The target is a probable dihydroneopterin aldolase from Cyanobacteriota.

Target sequence: MDTLNVKGIRAYGYTGYFDAEQFLGQWFEVDLTIWIDLAKAGQSDDLNDTLNYADAVAIVQKLIRESKFKMIEKLAEAIADAILGTGKTQQVKVALTKCQAPIPDFDGDVTLEILRSR

Starting minibinder sequence: FDPLTQRLIAANDEAKGEGDDKYQHIIALFLIVYVSEGLDNAMKLLSKEKDKKKQQRLLRVVNQ

Here is the predicted structure of the unmutated complex.
Amino acid sequence: MDTLNVKGIRAYGYTGYFDAEQFLGQWFEVDLTIWIDLAKAGQSDDLNDTLNYADAVAIVQKLIRESKFKMIEKLAEAIADAILGTGKTQQVKVALTKCQAPIPDFDGDVTLEILRSR
Amino acid sequence: FDPLTQRLIAANDEAKGEGDDKYQHIIALFLIVYVSEGLDNAMKLLSKEKDKKKQQRLLRVVNQ
Repeated sequence: MDTLNVKGIRAYGYTGYFDAEQFLGQWFEVDLTIWIDLAKAGQSDDLNDTLNYADAVAIVQKLIRESKFKMIEKLAEAIADAILGTGKTQQVKVALTKCQAPIPDFDGDVTLEILRSR
Repeated sequence: FDPLTQRLIAANDEAKGEGDDKYQHIIALFLIVYVSEGLDNAMKLLSKEKDKKKQQRLLRVVNQ
């Protein structure tokens, strides 16, 4: 099955386990892999025959900006549910990166990856 | 929020606007330790920061 990959979706959000994380916020980055049949839009040349990736970006950015979960697992679940809720796809992979994890002496990223189907 | 927490939030907003991710990281760690373990322990953490320019920048915020 074909995939639509939307990578590098950045937004500033307030999900975090510590109260300070929820007060200060941090950058999150999301990569989506969306299983969807692309042949119809490839033949029709019609945006209505696929999932509009601009809508996917907007959905993810809004969830990052507006959510105040403790766990990034909960944010990733909310993202997967919203993408599946479009009705345009039956399967999505969400890779959610916490770009500024407050871990002493650690300059890396924490990425959580989930696969969800309906 | 207490006055120091308010200053730290403002410093974070400034760092965000500058795109200074490293300074935001230093601020976040300081505030987490400050809230959970108190000012003395947050100052000890900051004293270990290797980036002396960002250390001094945050010290100026703390000492306002």

All structures and changes in binding described here are computed predictions, not measurements.

## Variant 1: I32V

The starting design is the first template, the best design so far on which each mutation is made. I32V shortens Ile32 in its second helix, whose contacts are unknown because the binder cannot be placed reliably on the target. The mutation is predicted to be neutral. Placement stays uncertain, and Ile32 is kept.

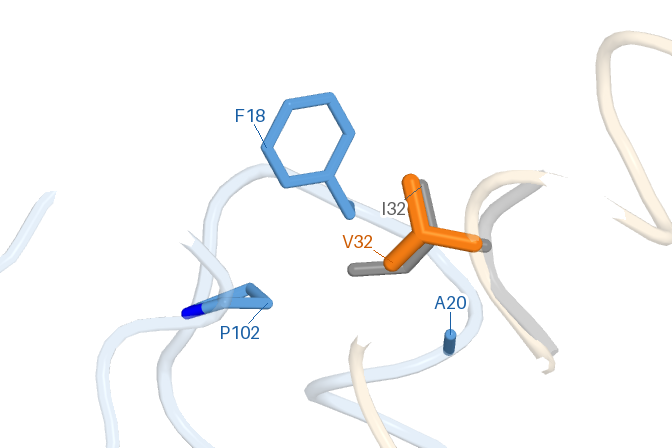
I32V near target Phe18, Ala20 and Pro102, with the old side chain gray, the new one orange and target residues blue. In every panel, a dashed line is a polar contact in that particular model; some don't hold up in repeat predictions, and the text doesn't count them.

## Variant 2: L31K

L31K puts a charge on helix 2 in place of Leu31, which likewise has no assignable partners. Predicted binding is weaker. With neither design reliably docked, contacts cannot explain the loss, and the template stands.

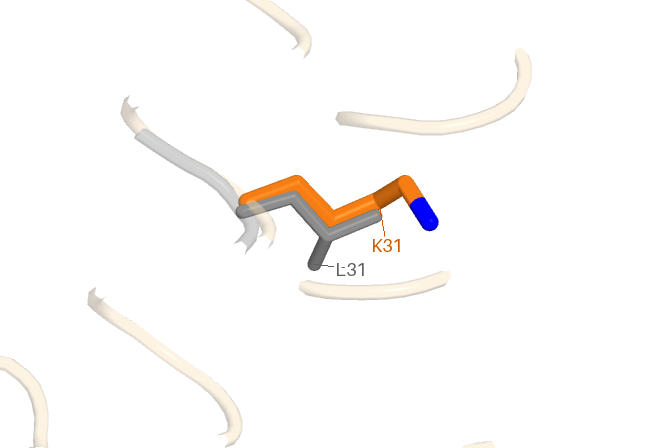
L31K, with the old binder laid onto the new pose and no target residue near enough to draw.

## Variant 3: S36E

Ser36, also on helix 2 and without defined contacts, becomes a longer, acidic glutamate. This variant is more likely to bind, by the model. Glu36 rests against target Phe18, suggesting that its methylene groups reach a ring that serine cannot. S36E enters the template.

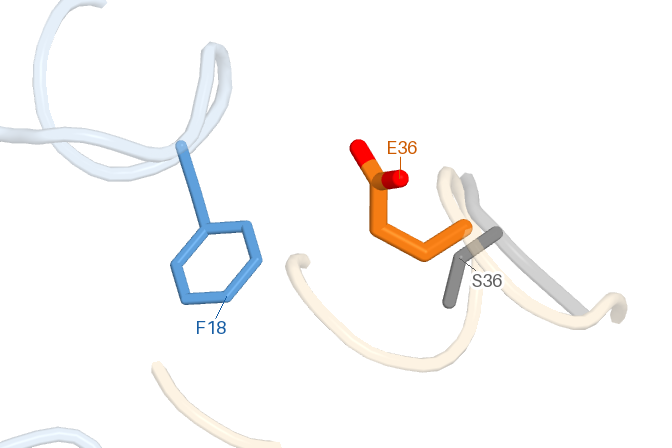
S36E beside target Phe18.

## Variant 4: L8E

L8E replaces a helix 1 leucine that only grazes target Leu24. Predicted affinity is far lower, and the binder no longer has a dependable placement. So slight a contact hardly accounts for this; the charge may instead disturb the binder's own hydrophobic packing. Leu8 stays.

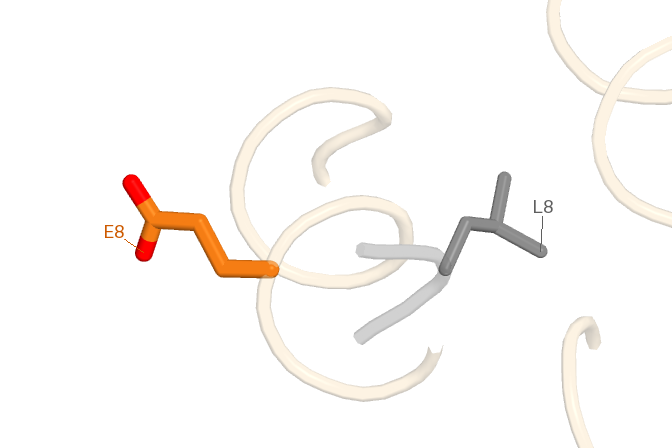
L8E laid onto the earlier design's pose, with no target residue near enough to draw.

## Variant 5: A28L

Ala28 on helix 2 makes marginal contact with target Leu24. Enlarging it to leucine is predicted to improve binding. Leu28 packs against target Ala20, Glu21 and Leu24, probably filling space along the target helix that a methyl group leaves empty. The mutation is carried forward.

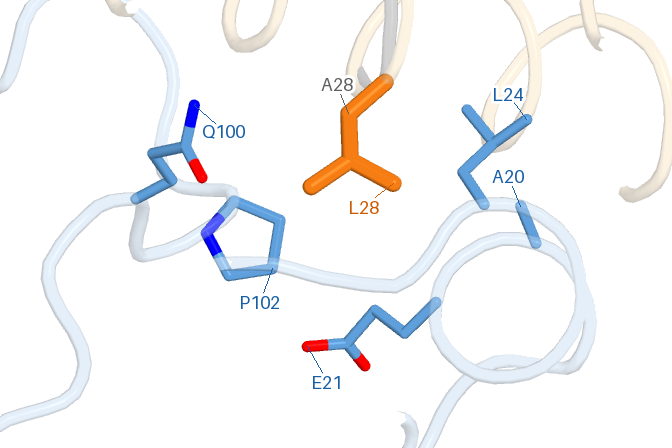
A28L among target Ala20, Glu21, Leu24, Gln100 and Pro102.

## Variant 6: F1E

F1E changes the binder's N-terminal residue, which lies against target Phe23. Predicted binding is essentially unchanged. Glu1 meets the same ring, so this presumably flexible end seems not to need an aromatic side chain. The template retains Phe1.

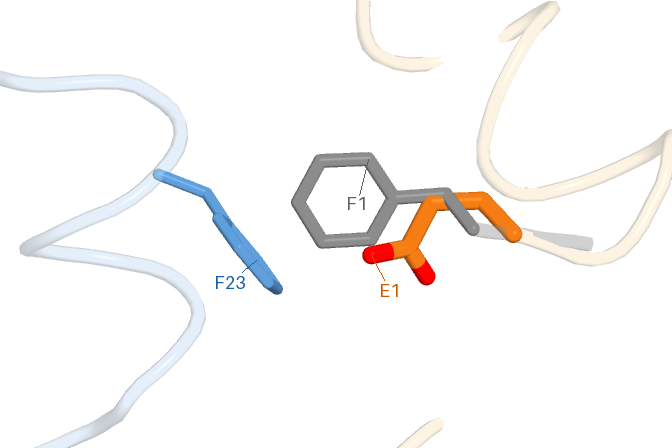
F1E beside target Phe23.

## Variant 7: H25K

His25 on helix 2 contacts target Gln100 and hydrogen-bonds to the backbone of target Ala101. Its mutation to lysine is predicted to be beneficial. Lys25 still touches Gln100 but bonds to the target backbone at Phe106 instead. Binder Asp21 gains contact with Gln100, while binder Leu29 loses target Ile103. The long, flexible amine may reach a better-placed carbonyl in this loop. This variant becomes the template.

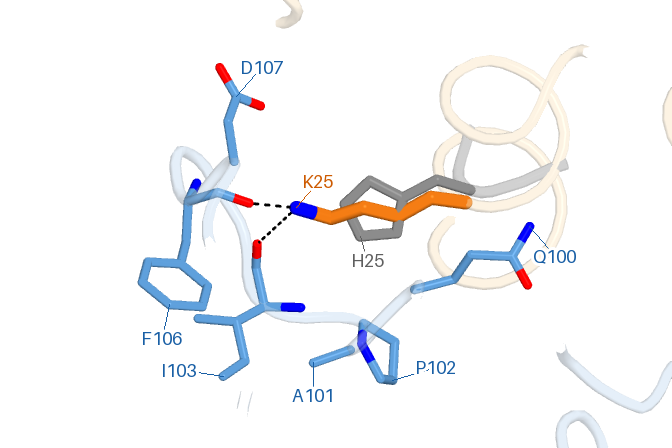
H25K with target Gln100, Ala101, Phe106 and neighbouring loop residues.

## Variant 8: K25F

K25F exchanges that lysine, with its contacts to target Gln100 and Phe106, for an aromatic ring. By the model, the variant is much less likely to bind. Phe25 lies on target Pro102, while binder Asp21 and Gln24 lose contacts with Gln100, and binder Leu45 loses target Pro104. A rigid ring unable to bond to the backbone probably unsettles the fit along the whole loop. Lys25 is retained.

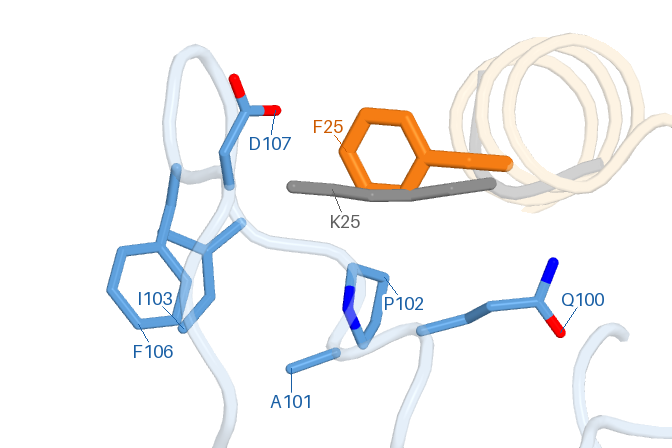
K25F with target Gln100, Pro102, Phe106 and neighbouring loop residues.

## Variant 9: E36D

Binder Glu36 rests on target Phe18, close to the like charge of target Asp19. Shortening it to aspartate is predicted to impair binding. Asp36 only brushes Phe18. Since the charge is conserved, reach is the likely reason glutamate outperforms both aspartate and serine, and Glu36 remains.

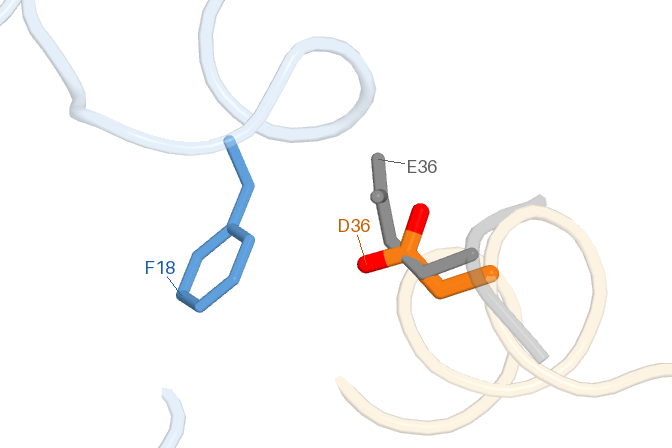
E36D beside target Phe18.

## Variant 10: N12V

N12V alters a helix 1 asparagine that hydrogen-bonds to target Tyr12 and to the backbone of target Leu24, against which it also packs. Predicted affinity is lower. Val12 preserves the packing but cannot form either bond, a loss apparently not offset by a new salt bridge from binder Lys25 to target Asp107. The template is unchanged.

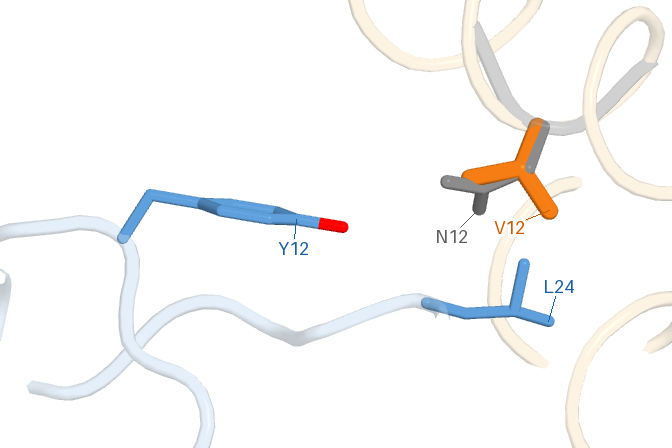
N12V with target Tyr12 and Leu24.

## Variant 11: L31A

In the current template, Leu31 presses against target Ala20 and Leu24. With L31A, predicted binding is much stronger. Ala31 scarcely reaches either residue, but binder Thr5 and Ile9 now meet target Phe23, and binder Gln24 bonds to target Trp27. A small side chain may let the helices settle closer to the target, which neither leucine nor the lysine tried earlier would allow. L31A is carried forward.

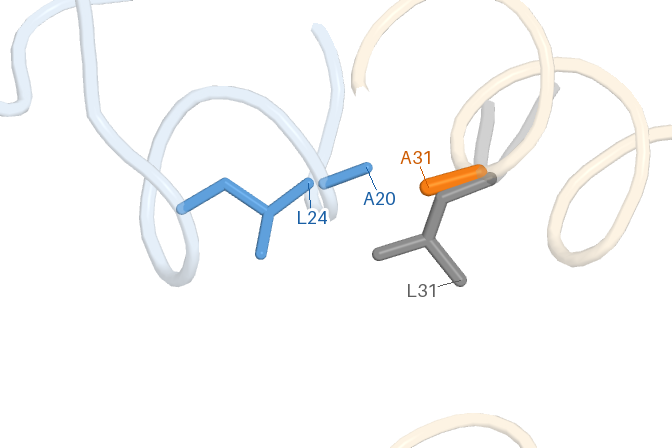
L31A facing target Ala20 and Leu24.

## Variant 12: K25N

K25N substitutes a shorter, neutral amide for the lysine that touches target Gln100 and bonds to the target backbone at Phe106. The mutation is predicted to be deleterious. Asn25 keeps only the Gln100 contact. Binder Asp21 and Gln24 lose hydrogen bonds to target Gln100 and Trp27, respectively, and binder Leu28 leaves target Gln26. Polarity alone seems insufficient without lysine's length or charge, and Lys25 stays.

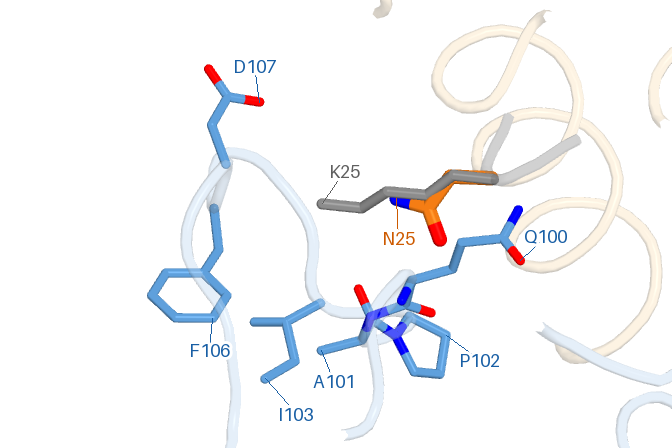
K25N with target Gln100, Phe106, Asp107 and neighbouring loop residues.

## Variant 13: I32Y

Binder Ile32 now sits among target Phe18, Glu21 and Pro102. Replacing it with tyrosine weakens predicted binding. Tyr32 retains only Phe18, which binder Glu36 no longer touches, and the salt bridge from binder Lys50 to target Asp105 disappears. The ring is probably too bulky here, whereas the smaller valine is tolerated, albeit in an uncertainly placed design. Ile32 is kept.

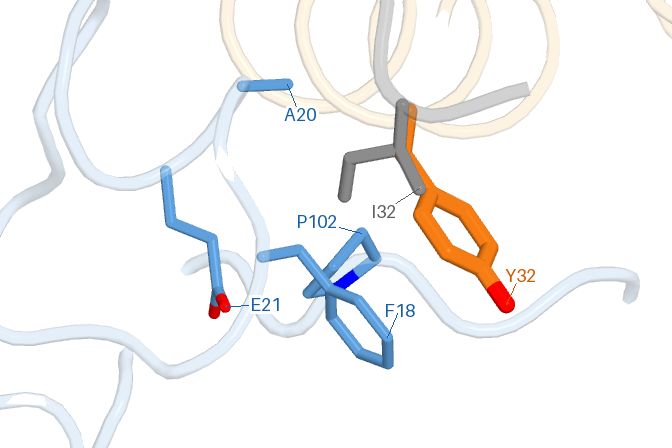
I32Y among target Phe18, Ala20, Glu21 and Pro102.

## Variant 14: L29I

L29I moves the branch point of a helix 2 side chain lying across target Pro102 and Pro104. Predicted affinity is about the same. Ile29 covers both prolines, suggesting that either isomer supplies enough nonpolar surface. The template keeps Leu29.

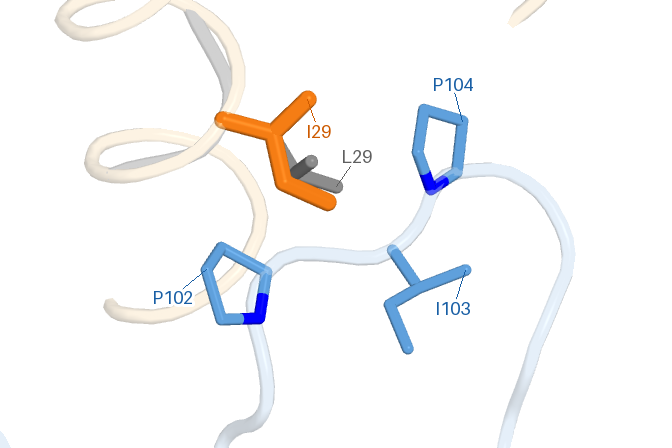
L29I against target Pro102, Ile103 and Pro104.

## Variant 15: L45F

Leu45, on the binder's third helix, contacts target Pro104. Its mutation to phenylalanine is predicted to be neutral. Phe45 holds that contact, although binder Gln24, Leu28 and Lys50 lose their respective links to target Trp27, Gln26 and Asp105. The contacts do not explain why these losses cost so little. The mutation is not adopted.

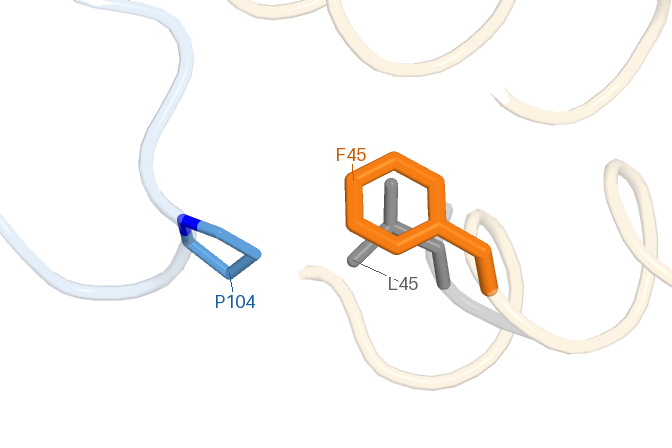
L45F beside target Pro104.

## Variant 16: Q24F

Q24F removes a helix 2 amide that hydrogen-bonds to target Tyr12, Trp27 and Gln100. The model rates this variant less likely to bind. Phe24 packs against target Tyr12, Gln26 and Gln100. Binder Asp21 trades its backbone bond to Gln100 for a side-chain one, binder Lys25 loses Gln100, and binder Asn12 loses its bond to target Leu24. Nonpolar contact appears a poor substitute for this polar network, and Gln24 remains.

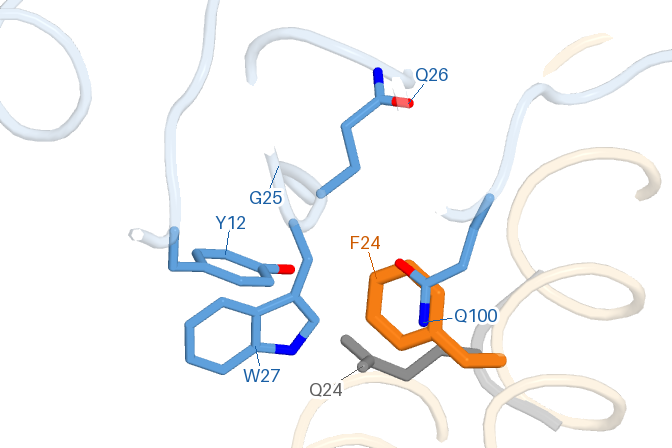
Q24F among target Tyr12, Gly25, Gln26, Trp27 and Gln100.

## Variant 17: N12W

N12W places an indole where binder Asn12 bonds to target Tyr12 and the backbone of target Leu24. It is predicted to impair binding. Trp12 preserves both bonds and the packing on Leu24, yet binder Ile9 loses Leu24, binder Asp21 its salt bridge to target Arg10, and binder Gln24 its bond to Tyr12. Taken with N12V, this suggests that the position needs compactness as well as hydrogen bonding. Asn12 is retained.

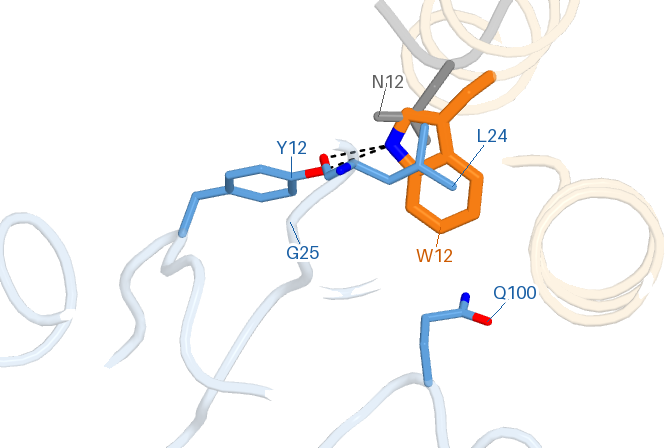
N12W with target Tyr12, Leu24, Gly25 and Gln100.

## Variant 18: L45I

L45I introduces a β-branched side chain where binder Leu45 meets target Pro104. Predicted binding is comparable to the template's. Ile45 has no persistent target contact, binder Leu28 loses target Ala20, and binder Lys25 gains a salt bridge to target Asp107. The Pro104 contact may be dispensable, or the new bridge may compensate. Leu45 stays.

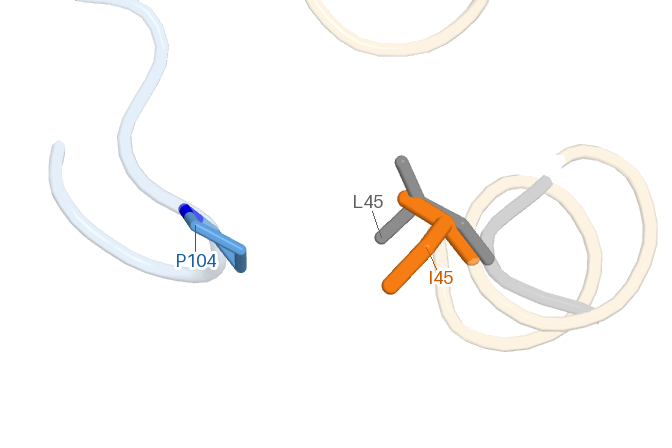
L45I near target Pro104.

## What the target favors

The best design overall is variant 11, H25K/A28L/L31A/S36E relative to the start. Its predicted binding is far stronger than the starting design's, and its interface is modelled with confidence.

Final sequence: FDPLTQRLIAANDEAKGEGDDKYQKIILLFAIVYVEEGLDNAMKLLSKEKDKKKQQRLLRVVNQ

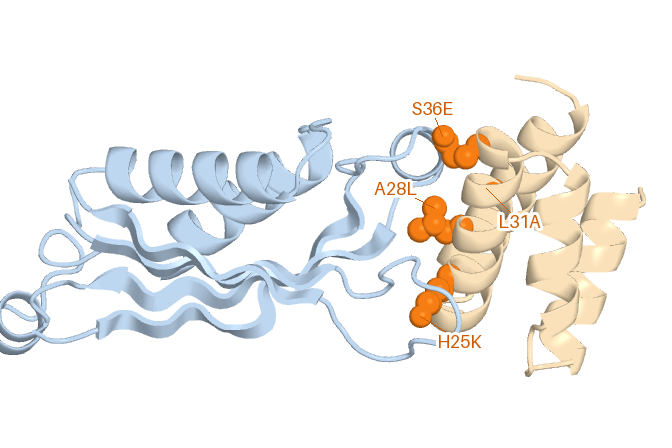
The final complex, with the target pale blue, the binder pale orange and the side chains that differ from the start as orange spheres.

The predictions favor a hydrophobic centre of medium-sized aliphatic side chains. Binder Leu28, Leu29 and Ile32 together span target Phe18, the adjoining helix, Pro102 and Pro104. Beside them, position 31 does best small, apparently letting binder Thr5 and Ile9 reach target Phe23, while position 36 needs enough length to meet Phe18.

Around this centre, the model prefers well-fitted polar groups: a compact amide at binder position 12 for target Tyr12 and the Leu24 backbone, glutamine at 24 for target Tyr12, Trp27 and Gln100, and lysine at 25 for the target backbone at Phe106. Binder Asp21 and Lys50 add salt bridges to target Arg10 and Asp105, though neither is tested directly.

Binder positions 1, 29 and 45 tolerate the substitutions tried. The predictions argue against large aromatic residues at 12, 24, 25 and 32, valine at 12, shorter side chains at 25 and 36, glutamate at 8 and lysine at 31.